The target is a PD-(D/E)XK endonuclease-like domain-containing protein from Actinomycetes.

Target sequence: MPFPPNPLARRGTAFHTWLENRFGATRLLDIDELPGAGDADAAPDADLDRLKEAFLTSAWAERTPHDVEVPFEAEFDGISVRGRMDAVYKDPDGWTVVDWKTGAVPDAEALPALSVQLAAYRLAWAALVDAPLEQVRAAFHYVRHDHTLRPADLLDEAGLKDLIRSVG

Starting minibinder: MTESERFSEFLRRLLAGNLSASELRREMDSLPHVRWSEDGREGTAFLPYEDAPDDLDDVEMEIRVRLEPD

The two are predicted to dock like this:
Amino acid sequence: MPFPPNPLARRGTAFHTWLENRFGATRLLDIDELPGAGDADAAPDADLDRLKEAFLTSAWAERTPHDVEVPFEAEFDGISVRGRMDAVYKDPDGWTVVDWKTGAVPDAEALPALSVQLAAYRLAWAALVDAPLEQVRAAFHYVRHDHTLRPADLLDEAGLKDLIRSVG
Amino acid sequence: MTESERFSEFLRRLLAGNLSASELRREMDSLPHVRWSEDGREGTAFLPYEDAPDDLDDVEMEIRVRLEPD
Repeated sequence: MPFPPNPLARRGTAFHTWLENRFGATRLLDIDELPGAGDADAAPDADLDRLKEAFLTSAWAERTPHDVEVPFEAEFDGISVRGRMDAVYKDPDGWTVVDWKTGAVPDAEALPALSVQLAAYRLAWAALVDAPLEQVRAAFHYVRHDHTLRPADLLDEAGLKDLIRSVG
Repeated sequence: MTESERFSEFLRRLLAGNLSASELRREMDSLPHVRWSEDGREGTAFLPYEDAPDDLDDVEMEIRVRLEPD
């Protein structure tokens, strides 16, 4: 028997669930018909409404991702990293994996650590579609602040890139 | 440091280098969401979504490590 409570509670946040449904509906339905476009959640949430509005005015809202909520797993040296890529966009020259963040933009000192998550996404997607890593980009998008952070600007590039490529 | 930042810093240290089993255990035990196997040789660190911090069955990311004996 399927367990229906997962769609209500399981996508982490009401925002991620709304966005996943919106992307599915964008491929099939009018945006105005999205569930919860104005009042869908179990409780009113003005903060959620602000997140939705911020997203809808972002450049990312104008694009339809190639895939959403893509599971991945990478293994190396007895270490397994598993997760879900929020959205993957097809670009003319490759791919961009985007992770939606509903919190604050991090301080500069935190960026090198946070960029490691994006490196994992790049590796995972490149492996999944058998693409050169150079063609795969990854970014955090801080929805509340309409601010996109990209890993190429953020990593201690030589050491981290070599480490990620030597995984396994 | 947020939970996401601490989790990612752990991943960075893990990927960057040669943590001993005791260092790895200490680093993981400093994280808010960790589960160890009964024999203590396999640990999992979880990164829940920010707005669902108690749901460890549907997380943003997880890291599983296997500790070798010292």

All structures and effects on binding here are computed, so treat them as plausible estimates rather than measurements.

## Step 1: p.Phe7His and p.Leu11Lys

In the binder's first helix, Phe7 grazes target Gln117 and Leu11 rests on target Val116. The predicted effect of swapping both is negative, so the starting design remains the current lead. The binder shifts, with His7 meeting target Pro112 and Lys11 meeting target Leu155, while binder Glu5, Ser8 and Arg12 lose their contacts. A charge probably suits the Val116 surface poorly, though either swap could be responsible.

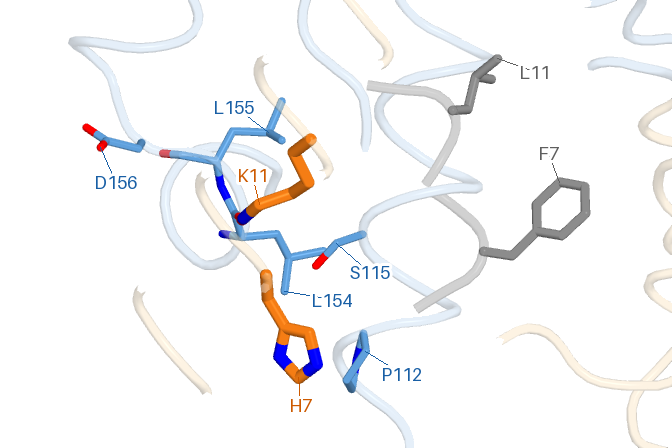
Swaps p.Phe7His and p.Leu11Lys near target Pro112 and Leu155, with the old binder overlaid on the new pose (old side chains gray, new orange, target blue). In every panel, a dashed line is a polar contact in that particular model; the discussion ignores those that don't recur across predictions.

## Step 2: p.Leu47Phe

Leu47, on the binder's second strand, only brushes target Gln117. Phenylalanine scores about level with the current lead and is not kept. The ring finds no consistent partner, and contacts gained and lost elsewhere may cancel.

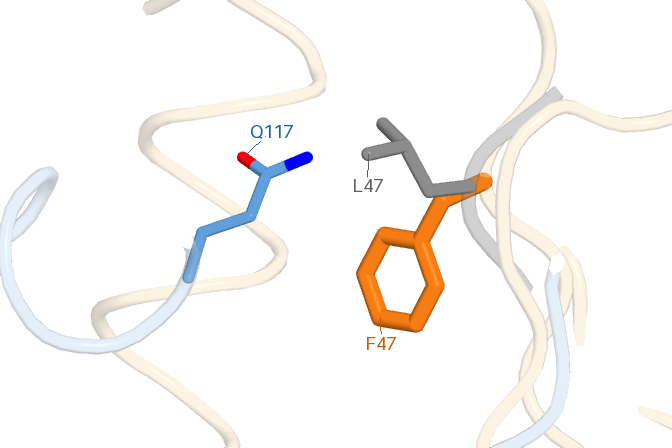
Swap p.Leu47Phe with target Gln117.

## Step 3: p.Leu14Trp and p.Arg66Ile

Leu14, in the binder's first helix, lies against target Ile79, while Arg66, on its third strand, makes a backbone hydrogen bond with target Gly78. Predicted affinity falls, and both swaps are dropped. Trp14 still meets Ile79, but Ile66 loses the hydrogen bond. Bulk at 14 or a disturbed strand end could be the cause.

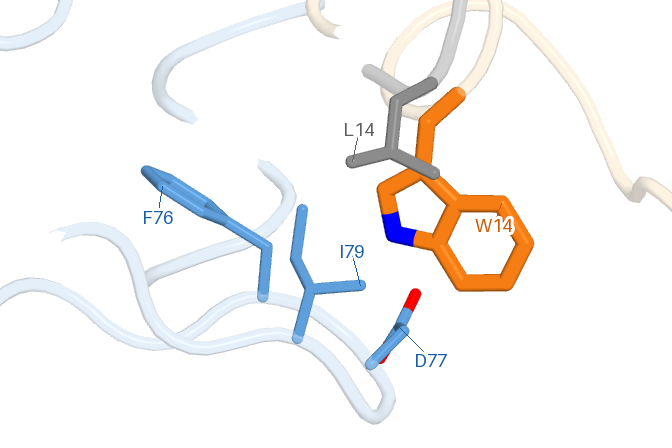
Swap p.Leu14Trp beside target Phe76, Asp77 and Ile79.

## Step 4: p.Leu14Glu and p.Arg64Lys

Binder Leu14 covers target Ile79, and binder Arg64 pairs its backbone with target Ser80. This variant is predicted to bind more weakly and is set aside. Both contacts survive, so the likelier culprit is the carboxylate placed against hydrophobic Ile79, although the swaps are not tested separately.

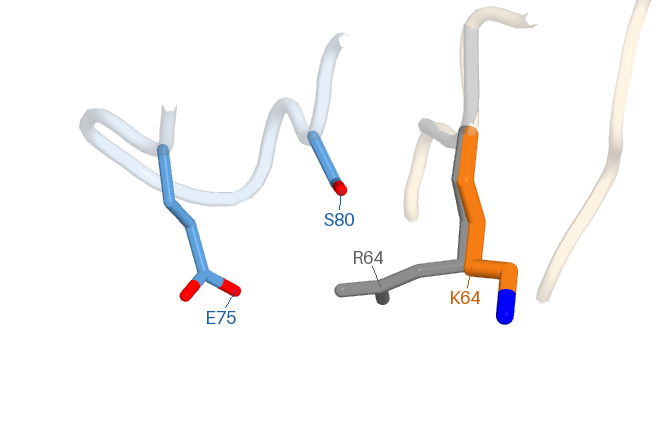
Swap p.Arg64Lys near target Glu75 and Ser80.

## Step 5: p.Arg12Gln

Arg12, in the binder's first helix, leans on target Val116. Predicted affinity is essentially unchanged, and arginine stays. Glutamine makes the same contact, suggesting that it needs no positive charge.

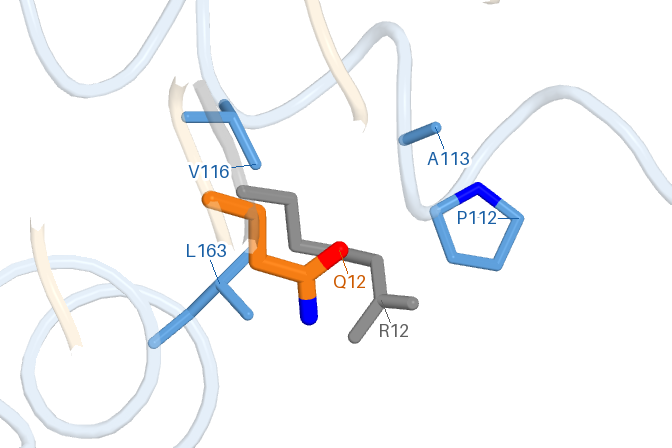
Swap p.Arg12Gln near target Ala113, Val116 and Leu163.

## Step 6: p.Ser8Asn and p.Leu14Val

Along the same helix, Ser8 touches target Ala113 and Leu14 touches target Ile79. Together these swaps are predicted to stabilize the complex, and the variant becomes the current lead. Asn8 keeps the Ala113 contact, while Val14 reaches target Phe76 as well as Ile79. Binder Glu5, Leu11 and Leu24 pick up target Ala113, Val81 and Ile79, respectively, though binder Glu60 loses a backbone bond to target Arg84. Compact, nonpolar valine may let the helix settle more snugly, but the credit belongs to the pair.

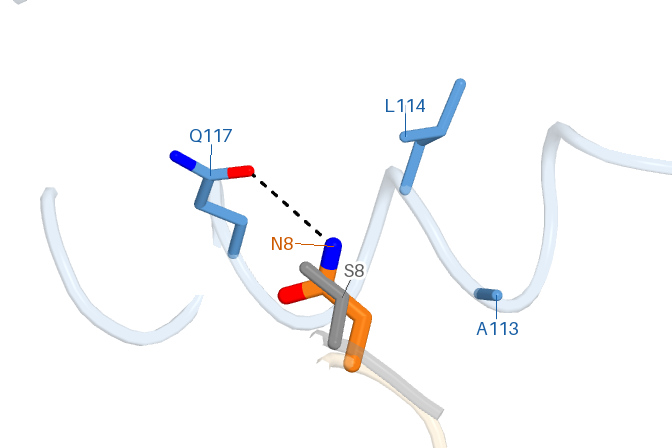
Swap p.Ser8Asn beside target Ala113, Leu114 and Gln117.

## Step 7: p.Glu5Ala and p.Ile63Met

Binder Glu5 sits against target Ala110 and Ala113, while Ile63, on the binder's third strand, skims target Ile79, Ser80 and Val81. The result scores below the current lead and is discarded. Ala5 hardly reaches Ala113, and Met63 adds no firm contact. Lost packing near the helix's start is a plausible cause, though methionine may also fit poorly.

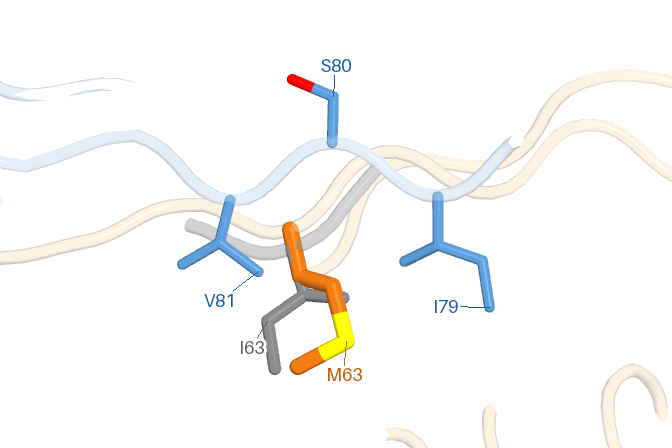
Swap p.Ile63Met opposite target Ile79, Ser80 and Val81.

## Step 8: p.Leu15Met

Near the end of the binder's first helix, Leu15 contacts target Phe76 and Ile164. With methionine, predicted affinity rises, and this swap joins the current lead. Met15 retains both partners and extends to target Ala119 and Ala120. Its longer, flexible side chain probably fills this hydrophobic recess better than branched leucine does. Nearby, binder Arg12 gains a hydrogen bond to the backbone of target Ile164, and the backbone of binder Asn18 gains one to target Asp77. The bond between binder Arg66 and target Gly78 disappears, so it seems dispensable.

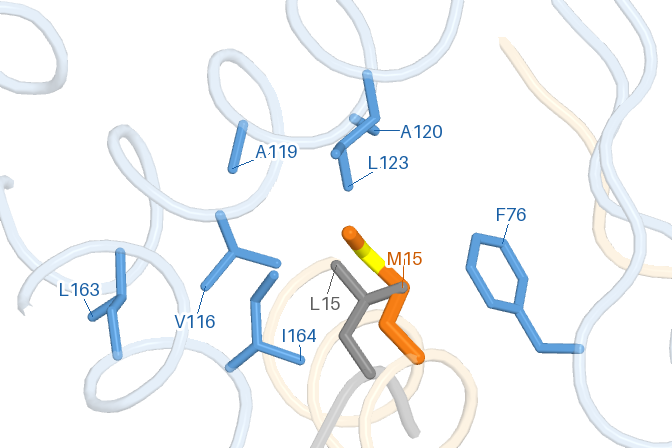
Swap p.Leu15Met among target Phe76, Ala119, Ala120 and Ile164.

## Step 9: p.Asn18Gly and p.Ser20Thr

In the binder loop after that helix, Asn18 hydrogen-bonds to target Asp77, and Ser20 has no lasting target contact. The predicted effect is neutral, and neither swap is adopted. Gly18 preserves the bond, presumably because it needs only the backbone, while Thr20 stays unengaged.

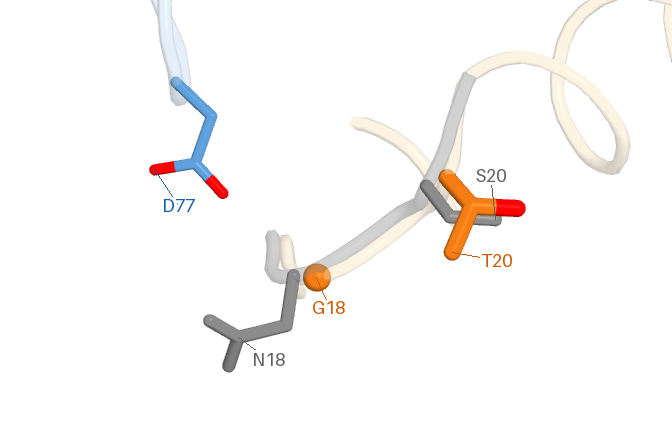
Swaps p.Asn18Gly and p.Ser20Thr with target Asp77.

## Step 10: p.Ala16Val

Binder Ala16 nestles against target Ile164 and Arg165, its backbone hydrogen-bonding to the latter. Valine scores about the same, so alanine stays. Val16 keeps only a glancing contact with Ile164, which suggests that the alanine's contacts contribute little.

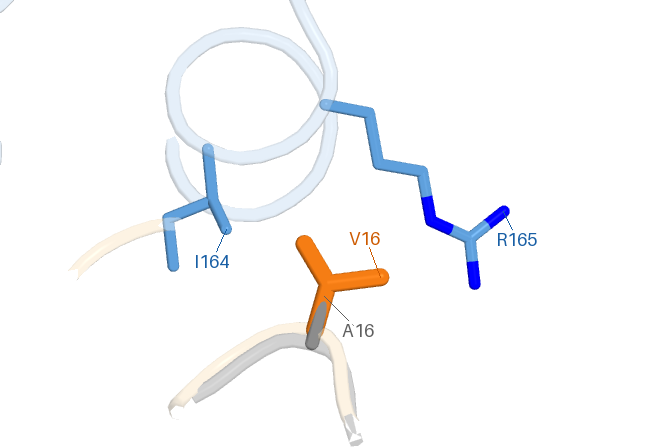
Swap p.Ala16Val beside target Ile164 and Arg165.

## Step 11: p.Glu42Gln and p.Glu62Ile

On the binder's strands, Glu42 touches target Phe3, and Glu62 lies along target Arg82, their backbones hydrogen-bonded. Predicted affinity holds steady, leaving the current lead in place. Gln42 lets go of Phe3, while Ile62 keeps Arg82 and adds target Leu8. New contacts with target Pro7 may offset those that binder Tyr49 loses with target Thr13 and His16.

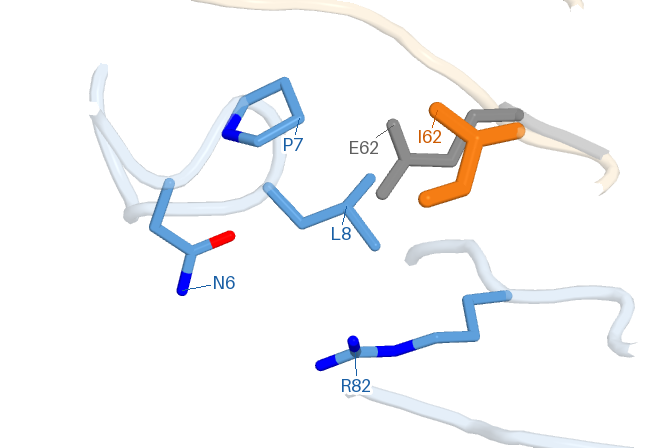
Swap p.Glu62Ile near target Pro7, Leu8 and Arg82.

## Step 12: p.Glu60Ala

Binder Glu60 forms a salt bridge with target Lys101 and hydrogen bonds with target Gln117 and Tyr121, but sits close to negatively charged target Asp99. The variant is predicted to bind about as tightly and is not kept. Ala60 gives up those interactions and restores the backbone bond to target Arg84. That bond and the relief of charge repulsion may balance the loss.

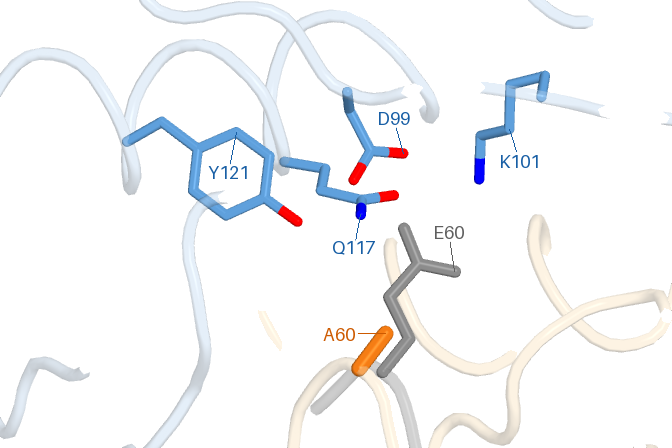
Swap p.Glu60Ala among target Asp99, Lys101, Gln117 and Tyr121.

## Step 13: p.Ala16Gln

Binder Ala16, next to target Ile164 and Arg165, now becomes a longer, polar residue. The predicted effect is negligible, and the current lead stands. Gln16 meets target Leu163 instead, and binder Arg12 loses its hydrogen bond to Ile164. This end of the target appears to accept several arrangements.

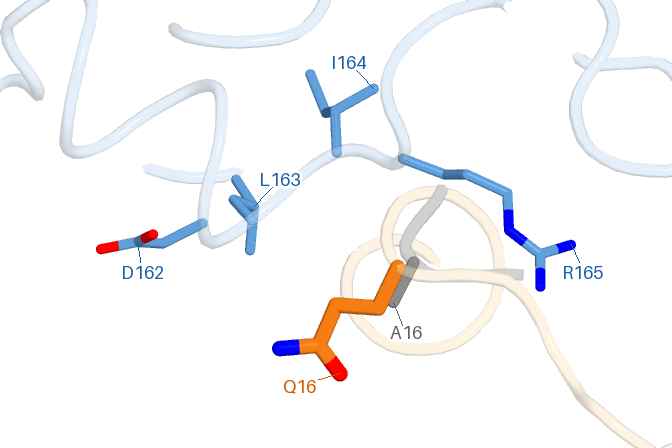
Swap p.Ala16Gln near target Leu163, Ile164 and Arg165.

## Step 14: p.Asn8Phe and p.Asp51Tyr

Binder Asn8 contacts target Ala113 and hydrogen-bonds to target Gln117, while Asp51, in a binder loop, touches target Thr13. The pair scores on a par with the current lead and is not carried forward. Phe8 trades the hydrogen bond for packing across target Ala113, Leu114 and Gln117. Tyr51 covers target Gly12, Thr13 and His16, but binder Tyr49 loses Thr13 and His16, so one ring may simply replace another.

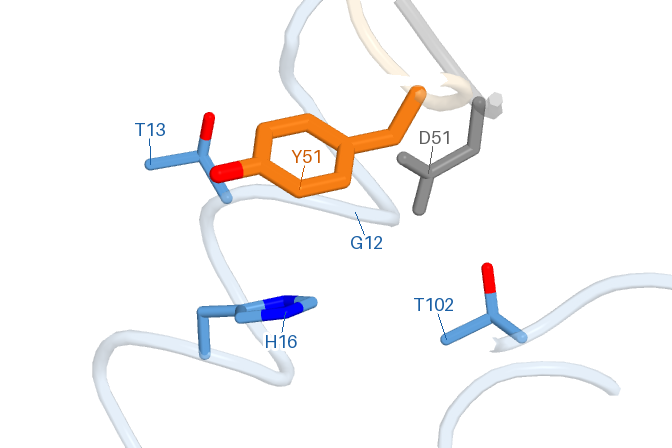
Swap p.Asp51Tyr beside target Gly12, Thr13 and His16.

## Step 15: p.Arg12Leu and p.Ala16Gln

Binder Arg12 lies across target Val116 and Ile164, bonding to the latter's backbone, and binder Ala16 adjoins target Ile164 and Arg165. Predicted stability hardly moves, and neither swap is retained. Leu12 contacts target Val116 and Leu163, while Gln16 has no regular partner. Nonpolar packing at 12 may make up for the missing hydrogen bonds.

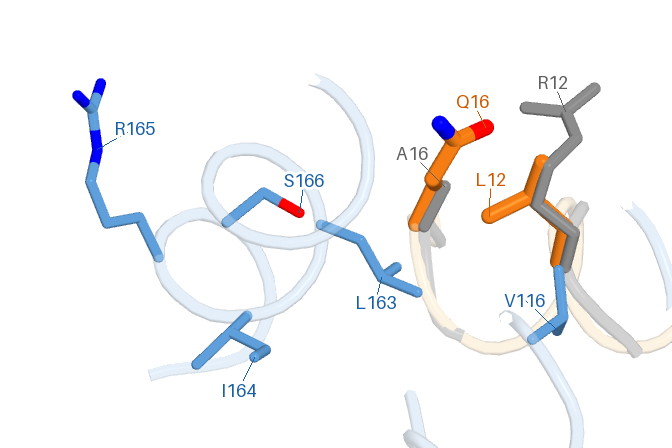
Swaps p.Arg12Leu and p.Ala16Gln near target Val116, Leu163, Ile164 and Arg165.

## Step 16: p.Glu62Leu

Binder Glu62 runs alongside target Arg82 and pairs with its backbone. Leucine leaves predicted affinity about where it was, so glutamate remains. Both interactions persist, implying that strand pairing matters more here than charge.

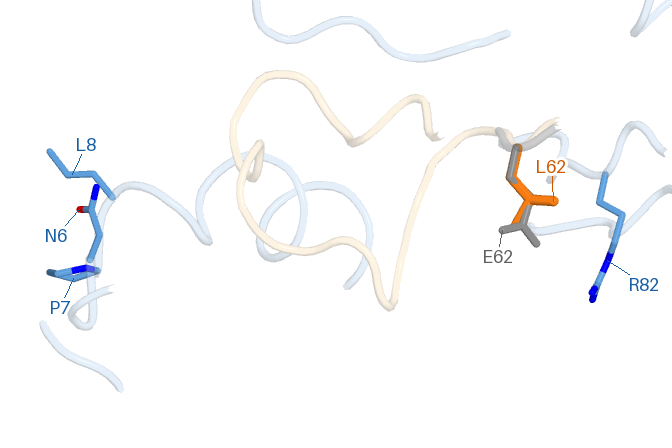
Swap p.Glu62Leu with target Pro7, Leu8 and Arg82.

## Step 17: p.Ile63Tyr

Binder Ile63 makes only light contact with target Ile79, Ser80 and Val81. Tyrosine is predicted to destabilize the complex severely and is rejected. Tyr63 does press against Val81, but binder Glu5, Leu11 and Val14 lose target Ala113, Val81 and Phe76, respectively. The large ring probably crowds the first helix out of its seat.

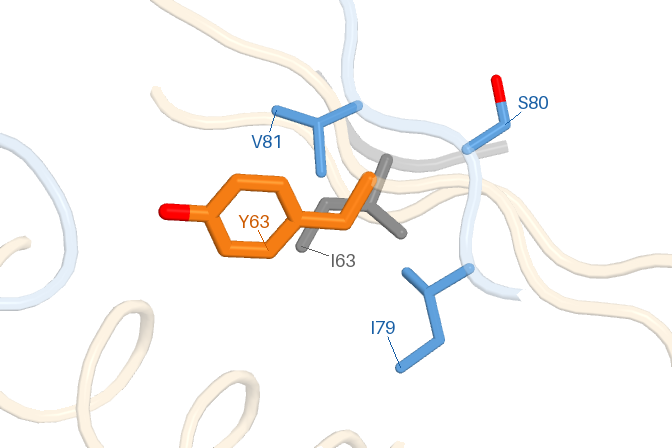
Swap p.Ile63Tyr opposite target Ile79, Ser80 and Val81.

## What the predictions favor

The best design carries p.Ser8Asn, p.Leu14Val and p.Leu15Met. It scores far above the start, and its interface is predicted with confidence.

Final sequence: MTESERFNEFLRRVMAGNLSASELRREMDSLPHVRWSEDGREGTAFLPYEDAPDDLDDVEMEIRVRLEPD

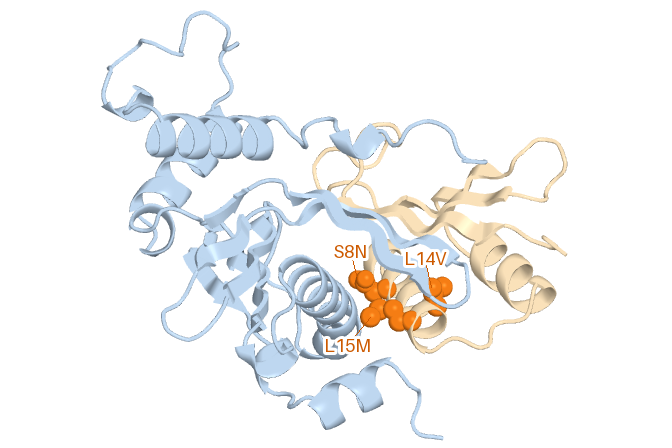
The final complex, with the target pale blue, the binder pale orange and side chains that differ from the start as orange spheres.

The predictions favor a binder helix with a well-fitted hydrophobic face: Leu11 on target Val81 and Val116, compact Val14 on target Phe76 and Ile79, and flexible Met15 among target Phe76, Ala119, Ala120 and Ile164. Only the methionine's benefit is shown in isolation. Binder Glu5 and Asn8 extend that face toward target Ala110, Ala113 and Gln117.

Beside the helix, binder positions 62 and 64 pair through their backbones with target Arg82 and Ser80. Nonpolar binder Met61 and Val65 cover target Val81 and Ile79, and binder Asp58 forms a salt bridge with target Arg84, though these three are never varied. Binder positions 12, 16, 60 and 62 tolerate quite different side chains without predicted gain.

The clearest thing to avoid is a bulky ring at binder position 63, where isoleucine is favored despite its light target contact. Paired swaps also argue, less directly, against charge at 11 or 14, tryptophan at 14, and trimming Glu5 to alanine.